# Substitutions in an antibody Fv against a TriTu family immunity protein

The target is a TriTu family immunity protein from Clostridium beijerinckii. Every structure here, and every verdict on binding, comes from computation rather than measurement.

Target: MHNIFRNWIKEKRNELLKLGVIVEICDFSNEKYKESPDPAQRIYLDTDFYTASICVWESGQMDVQIINISTGEQILYDYKDNLGKDIDFNIILKPYIDKIVEYPKEYKKKF

Starting Fv: VH: EVQLLESGGGLEQPGGSLRLSCVVSGFTVRRAVNNWVRQAPGKGLEWVAIIDLGDDDKYHADSVKGRFTISRDDSKNTLFLQMNNLRAEDTAVYYCTTYGASKDLKATFFWGQGTLVTVSS VL: DIVMTQSPLSLPVSPGEPASISCRSTQSVEFLFTDDLDWYLQKPGQSPQLLIYLASYRASGVPDRFSGSGSGTYFTLKISRVEAEDFGVYYCVQESNNHYTFGQGTKLEIK

Structure prediction before any mutation:
Amino acid sequence: MHNIFRNWIKEKRNELLKLGVIVEICDFSNEKYKESPDPAQRIYLDTDFYTASICVWESGQMDVQIINISTGEQILYDYKDNLGKDIDFNIILKPYIDKIVEYPKEYKKKF
Amino acid sequence: EVQLLESGGGLEQPGGSLRLSCVVSGFTVRRAVNNWVRQAPGKGLEWVAIIDLGDDDKYHADSVKGRFTISRDDSKNTLFLQMNNLRAEDTAVYYCTTYGASKDLKATFFWGQGTLVTVSS
Amino acid sequence: DIVMTQSPLSLPVSPGEPASISCRSTQSVEFLFTDDLDWYLQKPGQSPQLLIYLASYRASGVPDRFSGSGSGTYFTLKISRVEAEDFGVYYCVQESNNHYTFGQGTKLEIK
Repeated sequence: MHNIFRNWIKEKRNELLKLGVIVEICDFSNEKYKESPDPAQRIYLDTDFYTASICVWESGQMDVQIINISTGEQILYDYKDNLGKDIDFNIILKPYIDKIVEYPKEYKKKF
Repeated sequence: EVQLLESGGGLEQPGGSLRLSCVVSGFTVRRAVNNWVRQAPGKGLEWVAIIDLGDDDKYHADSVKGRFTISRDDSKNTLFLQMNNLRAEDTAVYYCTTYGASKDLKATFFWGQGTLVTVSS
Repeated sequence: DIVMTQSPLSLPVSPGEPASISCRSTQSVEFLFTDDLDWYLQKPGQSPQLLIYLASYRASGVPDRFSGSGSGTYFTLKISRVEAEDFGVYYCVQESNNHYTFGQGTKLEIK
């Protein structure tokens, strides 16, 4: 599960960069992760407006957190205890990526 | 102001080697996607190699795989292309090009002016 | 292997007229939000300049007369009113699996 997520983000991060999203893929090769009974892959996604964290576990658990950088407000936290077997991260993650690439309500674009 | 300045092109014999450099100023190569693209005289654009941001994953076009190697020196903010076992068909203008996130959920793309590599007897 | 086919290869146009250039790929590369297809213009003796990225986003400084559209395997660049500075060779490029493929080019030339 978590390795499928890692491969998915490696394929998508360059396109996300074109949307102004800088992705950091957490290194989980250290001994702590190797010995975990439920290994995970965490990524961070940053734009000018939001910082987000997405973590996927081998067991099929996932958490998502999105924070507005300027206000410090947590605008979303979701947890799923089982993603199921036929995973399509394009479908599962789209609502979260859509939120990250929105302009916040307080944004004012000047001429 | 962002500038990409290629150097290291020139005349070389088949089987020879050249090392191209692209010195970048005005933004950080580690936080961008960096490429080499070439154009043979009178021909279209051809992608040569990419080095991804952050973890240094590198990919090369099949036509150069095993002969050319892209690399990056973050301390010098410089991109390189090591070209070994040169062939006549490698004759081209070589461009460095890069893109990164910019303000307001956009991206910015930059190209150098190119450096000419000529491979002939 | 992805092949990008542009049409037409040569497009004679008088200034003030519209122009339309197409790009077809052998492989769909739909991403969650947009397709990763870019359009470049190369004027004689110059480096390529980006016009459109992610199929429809105009690059900074690119006039409104340029627009991109399409999805899946078929993409179109339109110029609503061709100006003197628009003549040159147009390339589409598609990223898939961290590889880039350029189309063969379309020469926009004075009729």

HC and LC mark the binder's heavy and light chains, each numbered sequentially; residues without a chain label belong to the target.

The Fv sits across a target helix. Acidic residues in CDR-H2 face K10 and R13, while both chains surround K18, which forms salt bridges with LC D36 and LC D38. CDR-H3 reaches the loops bearing F49 and Y103, and CDR-L1 meets another helix at K94 and I97. Each mutant is built on and compared with the reference, the best design so far.

## 1. HC F109A

HC F109, in CDR-H3, packs against K18. With alanine, predicted affinity is far lower. No reliable pose emerges; the ring probably supports the lysine's aliphatic stem in a way a methyl group cannot.

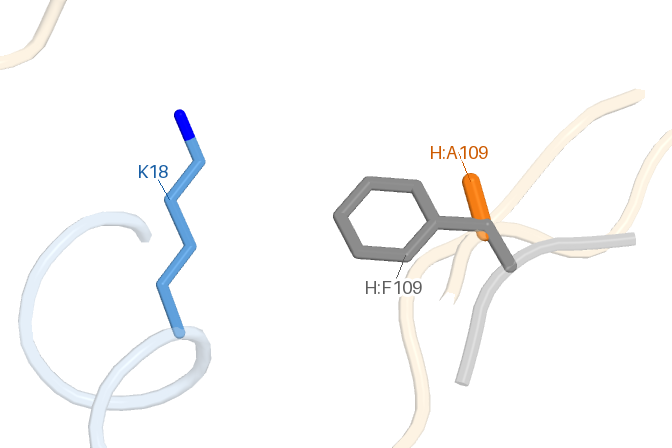
HC F109A beside target K18, with the old side chain gray, the new one orange and target residues blue. Here and below, any dashes link polar atoms that lie close in one sampled model; the discussion ignores those that don't recur across predictions.

## 2. HC R31V

HC R31, in CDR-H1, only grazes L17 and I22. The mutant is predicted to bind much more weakly. Its placement is uncertain, and such marginal contacts do not explain the loss.

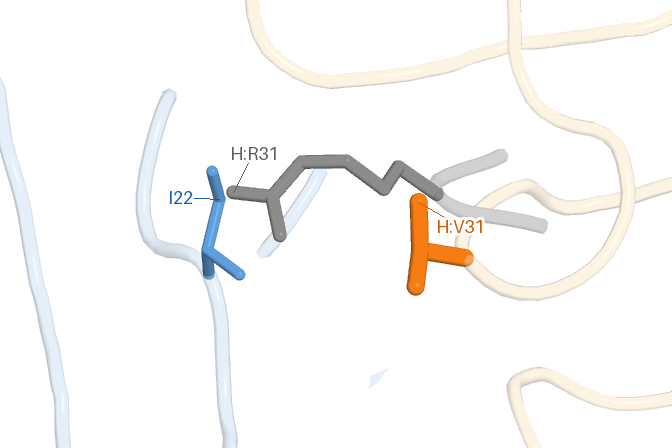
HC R31V near target I22.

## 3. HC F109W

Tryptophan enlarges the ring that rests on K18. Computed binding goes down sharply, with no dependable pose. Since smaller and larger side chains both fare badly, the site seems closely fitted to phenylalanine.

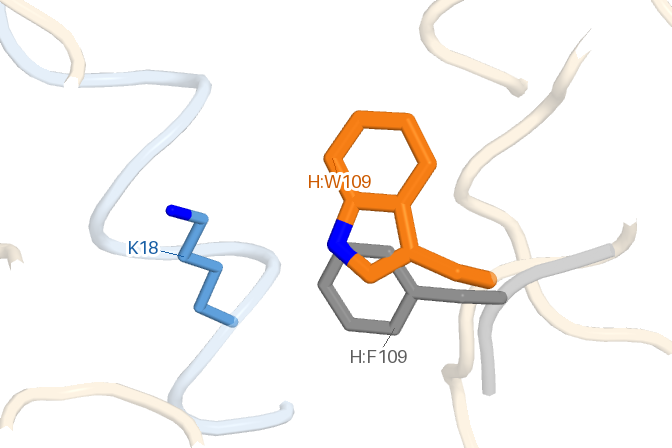
HC F109W beside target K18.

## 4. HC G100N+A101T, LC F33L+L54I

HC G100 brushes L17, and HC A101 lies against G20 and I22. LC F33 contacts L19 and I97, and LC L54 contacts K18 and L19. The predicted effect is strongly negative. The complex cannot be modelled convincingly; added bulk and branching may crowd the helix end.

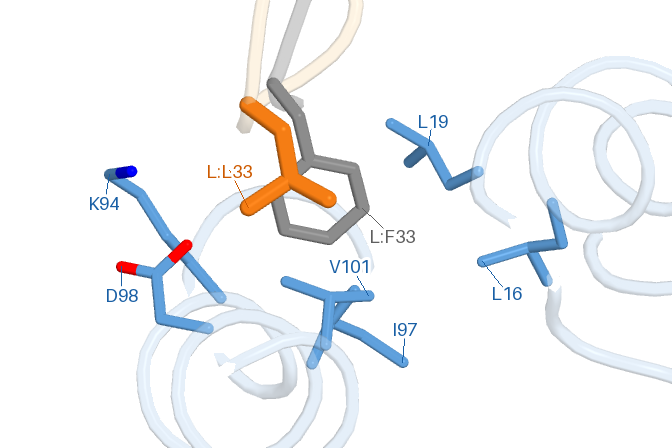
LC F33L among target L16, L19, K94 and I97.

## 5. HC R31K+A101V+D104N+L105R

HC R31 and HC A101 lie near I22. HC D104 hydrogen-bonds to D48, Y103 and Y107, while HC L105 nestles against T47, F49, V101 and Y103. The set is expected to reduce affinity greatly. No pose is trustworthy. Arginine in leucine's largely nonpolar site is one plausible cause.

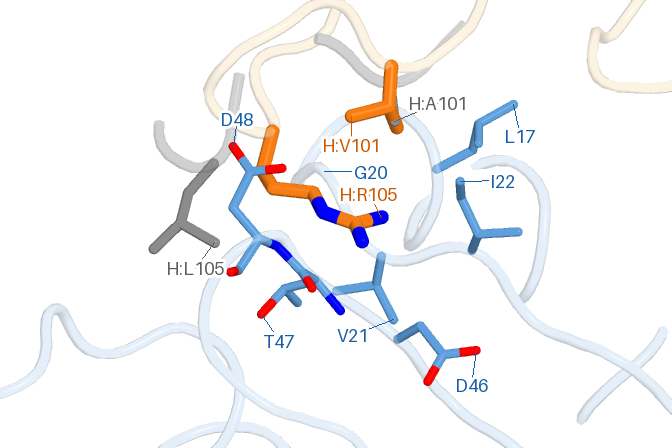
HC L105R and HC A101V, laid onto the reference pose, near target L17, I22, T47 and D48.

## 6. HC D55W+Y99D, LC L32Q+D36R

HC D55 pairs with R13, and HC Y99 covers L17 and K18. LC L32 touches N90 and K94, and LC D36 pairs with K18. Predicted affinity is much lower. The binding mode is unresolved, but lost salt bridges and a positive charge beside K18 could both contribute.

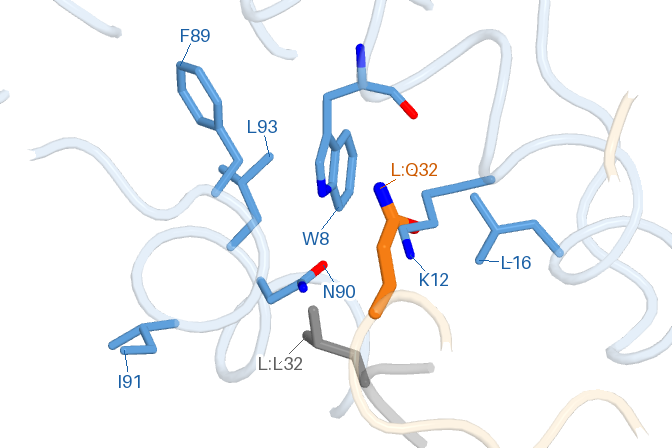
LC L32Q, laid onto the reference pose, near target W8, L16 and N90.

## 7. HC R31K+D55Q+D57N+Y99L

HC R31 skims L17 and I22, HC D55 pairs with R13, HC D57 pairs with K10 and R13, and HC Y99 covers L17 and K18. This mutant is predicted to bind more weakly.

HC L99 keeps tyrosine's partners, but HC K31 and HC Q55 make no lasting contact, and HC N57 merely rests on K10. HC D52 also loses its hydrogen bond to N14. Neutralizing both acids may leave the basic patch poorly matched.

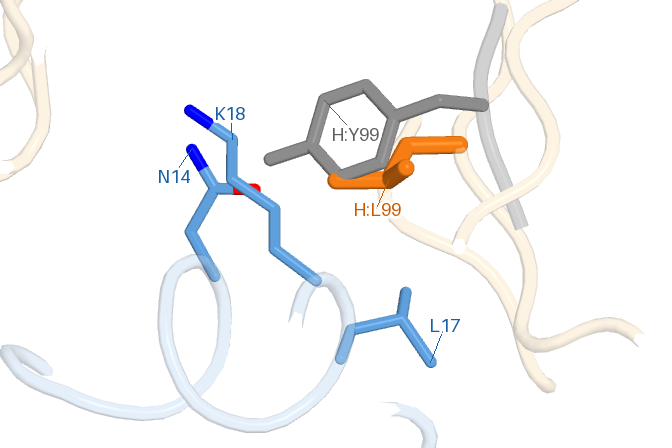
HC Y99L beside target N14, L17 and K18.

## 8. LC F31L

LC F31, in CDR-L1, lies against K12 and E15. Computed binding is about unchanged, and the substitution is not kept. Leucine scarcely reaches K12, but LC E30 gains a backbone hydrogen bond to it and LC L32 meets W8, perhaps compensating.

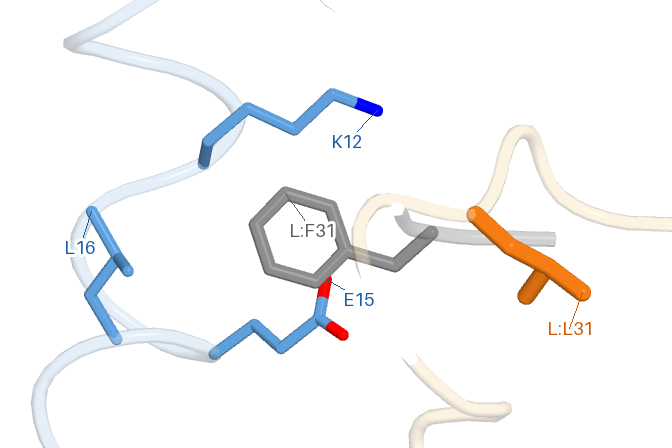
LC F31L near target K12, E15 and L16.

## 9. HC I50N+D57A+Y99Q, LC L32R

HC I50 grazes N14, HC D57 pairs with K10 and R13, HC Y99 covers L17 and K18, and LC L32 touches N90 and K94. The predicted effect is strongly negative. Without a credible pose, the lost acid, the lost ring and an arginine near K94 all remain suspects.

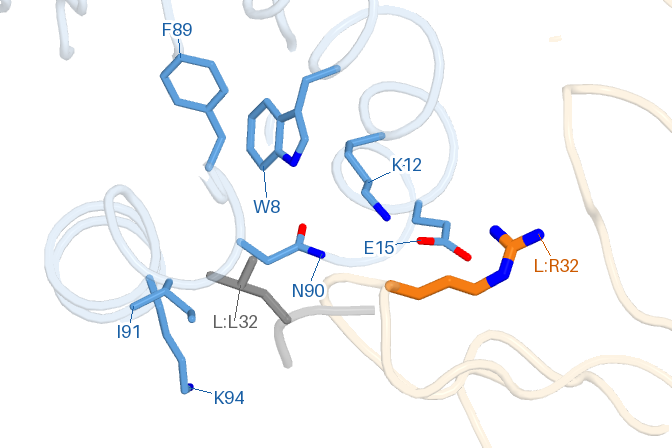
LC L32R, laid onto the reference pose, near target W8, N90 and K94.

## 10. HC D52S

HC D52, in CDR-H2, forms a salt bridge with R13 and a hydrogen bond with N14. Serine is expected to enhance affinity, and this mutant becomes the reference.

HC S52 touches both residues only lightly, while LC L32 gains packing on W8. The local contacts do not explain the gain. Possibly a small neutral residue eases repulsion among the loop's acids and lets the Fv settle differently.

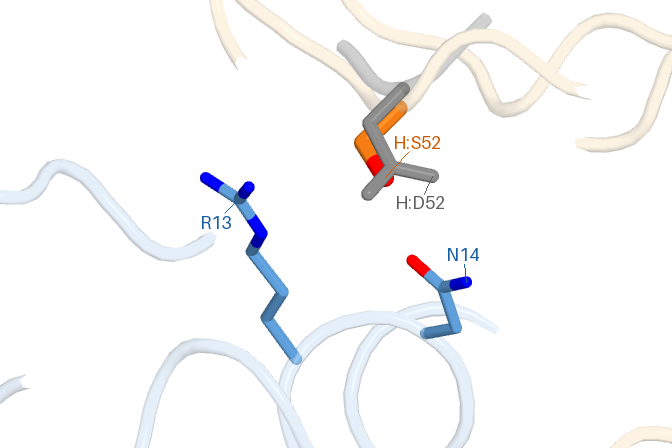
HC D52S beside target R13 and N14.

## 11. HC D55T

In the new reference, HC D55 has no persistent target contact. With threonine, predicted affinity stays level, so aspartate remains. The hydroxyl hydrogen-bonds to R13, which may simply offset the lost charge attraction.

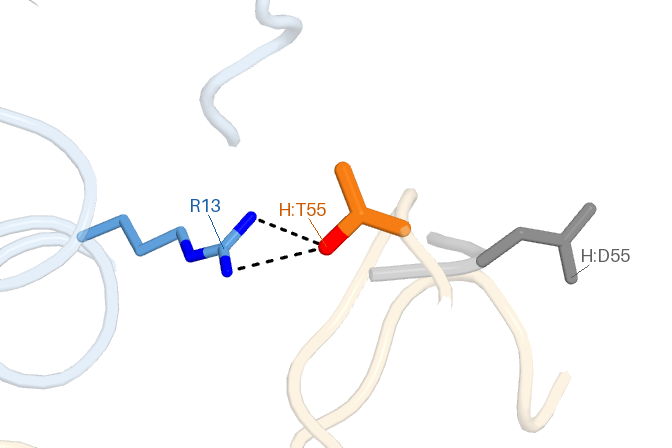
HC D55T beside target R13.

## 12. LC L32F

LC L32 now packs against W8, L16 and I97, with a backbone hydrogen bond to E15. The predicted effect is neutral, and the reference stands. Phenylalanine keeps these contacts and adds K12, N90 and L93. The groove apparently has room for a ring without rewarding it here.

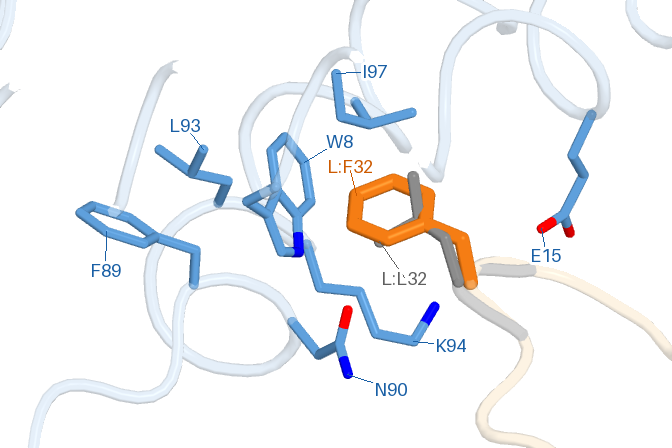
LC L32F among target W8, N90, L93 and I97.

## 13. HC R31I+A101T+A107Q, LC L32A

HC R31 brushes L17 and I22, HC A101 contacts G20 and I22, HC A107 contacts K18, and LC L32 sits among W8, L16 and I97. Computed binding goes down steeply.

HC T101 adds contact with L17, and HC Q107 hydrogen-bonds to the K18 backbone. However, LC A32 only skims N90, and HC D104 loses its bonds to Y103 and Y107. The vacated groove and shifted CDR-H3 may outweigh the additions.

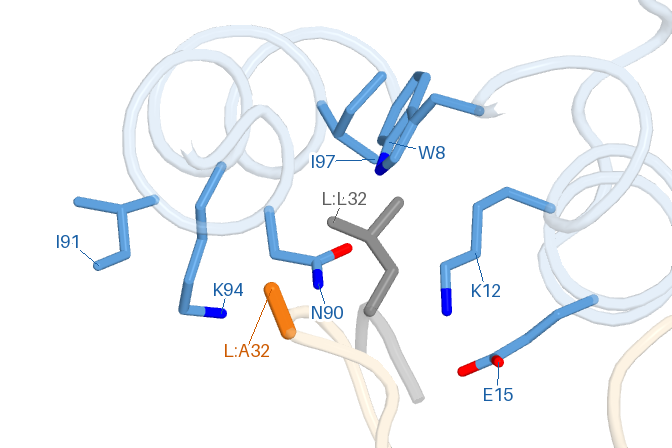
LC L32A near target W8, N90 and I97.

## 14. LC Y53E

Framework residue LC Y53 packs against K18. The glutamate mutant is predicted to bind far more weakly, and no convincing pose is found. Despite its complementary charge, glutamate removes a ring and joins an already acidic pocket, either of which could be costly.

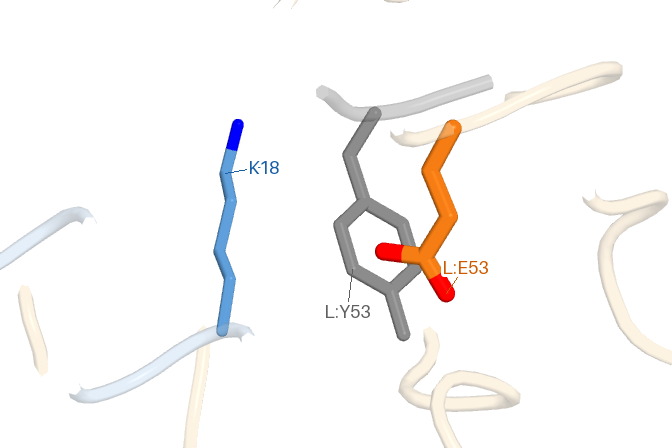
LC Y53E beside target K18.

## 15. HC L53Y+G54D, LC L32F+F33S

HC L53 contacts R13 and L17, while HC G54 makes no stable contact. LC L32 occupies the W8 groove, and LC F33 touches L19 and bonds through its backbone to E15. Predicted affinity is higher, and the whole set enters the reference.

HC Y53 spans R13, N14 and L17 and hydrogen-bonds to the backbone of strand residue V23. HC Y99 gains a bond to the N14 backbone. LC F32 packs against W8, L16, N90, K94 and I97, whereas HC D54 and LC S33 hardly meet the target. LC L32F was neutral alone, so the gain probably needs at least one of its companions.

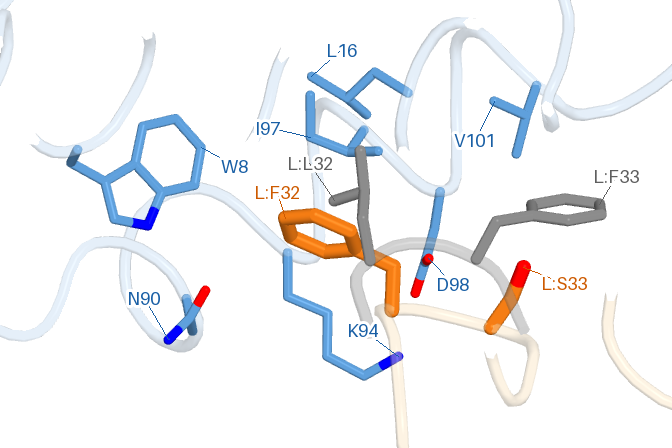
LC L32F and LC F33S, with the old binder laid onto the new pose, near target W8, L16, K94 and I97.

## 16. HC K106E

HC K106, in CDR-H3, has no regular target partner. Reversing its charge leaves computed binding essentially the same, and lysine stays. Glutamate finds no partner either, suggesting a tolerant position, although HC L105 loses contact with Y103.

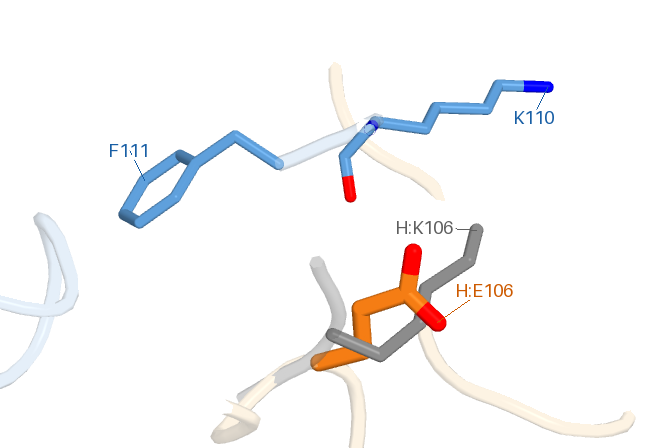
HC K106E with target K110 and F111.

## 17. LC F32I+S33G+Y57L+N98H

LC F32 fills the W8 groove, LC S33 grazes K94 and D98, and LC Y57 has no consistent contact. LC N98 hydrogen-bonds to N14 and the backbone of K10 and E11. The combination is expected to reduce affinity and is dropped.

LC I32 retains only K94 and I97, and LC H98 keeps only the hydrogen bond to K10. The salt bridges from HC D55 to K10 and LC E95 to K18 also disappear. Shallower packing and a thinner polar network probably share the blame.

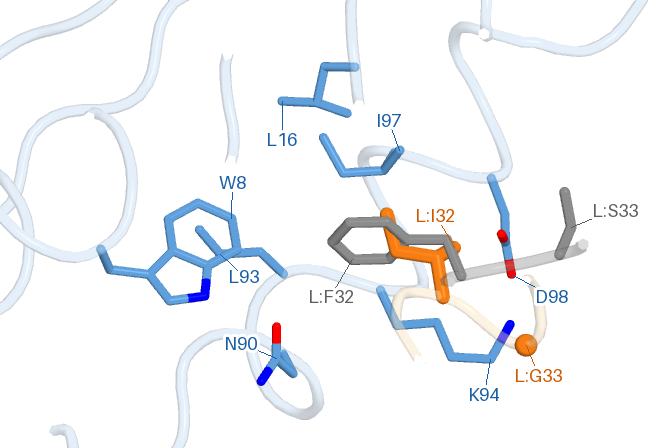
LC F32I and LC S33G near target W8, L16, K94 and I97.

## The final design

Mutant 15 is the best overall, carrying HC D52S+L53Y+G54D and LC L32F+F33S. It is predicted to bind far more tightly than the starting Fv, with a confidently modelled interface.

Final Fv: VH: EVQLLESGGGLEQPGGSLRLSCVVSGFTVRRAVNNWVRQAPGKGLEWVAIISYDDDDKYHADSVKGRFTISRDDSKNTLFLQMNNLRAEDTAVYYCTTYGASKDLKATFFWGQGTLVTVSS VL: DIVMTQSPLSLPVSPGEPASISCRSTQSVEFFSTDDLDWYLQKPGQSPQLLIYLASYRASGVPDRFSGSGSGTYFTLKISRVEAEDFGVYYCVQESNNHYTFGQGTKLEIK

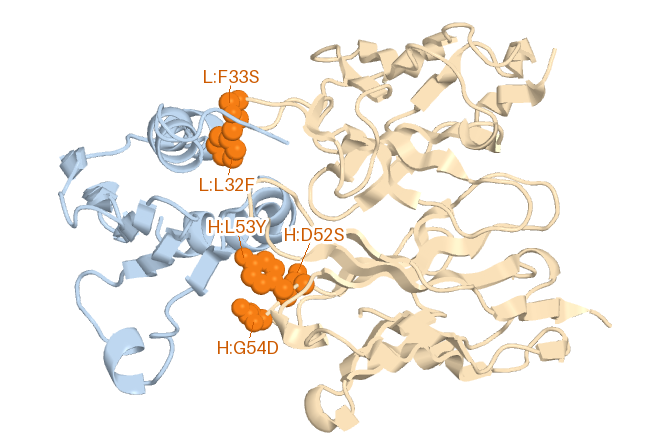
The final complex, with the target pale blue, the binder pale orange and side chains that differ from the start as orange spheres.

## What the target wants

The predictions favor enclosing K18 with both acids (LC D36, D38 and E95) and rings (HC Y99 and F109), while retaining LC Y53. Near K10 and R13 they favor acids at HC 55 and 57, though threonine is tolerated at 55, and a small neutral serine at HC 52. LC N98 supplies hydrogen bonds along the same helix.

The best model also places tyrosine at HC 53 over L17, leucine at HC 105 against F49 and Y103, and a large nonpolar residue at LC 32 among W8, L16 and I97.

The predictions disfavor resizing HC F109, putting glutamate at LC 53 and putting valine at HC 31. On weaker evidence from combined substitutions, they also argue against enlarging HC A101, neutralizing HC D55 and D57 together, and placing small or polar residues at LC 32.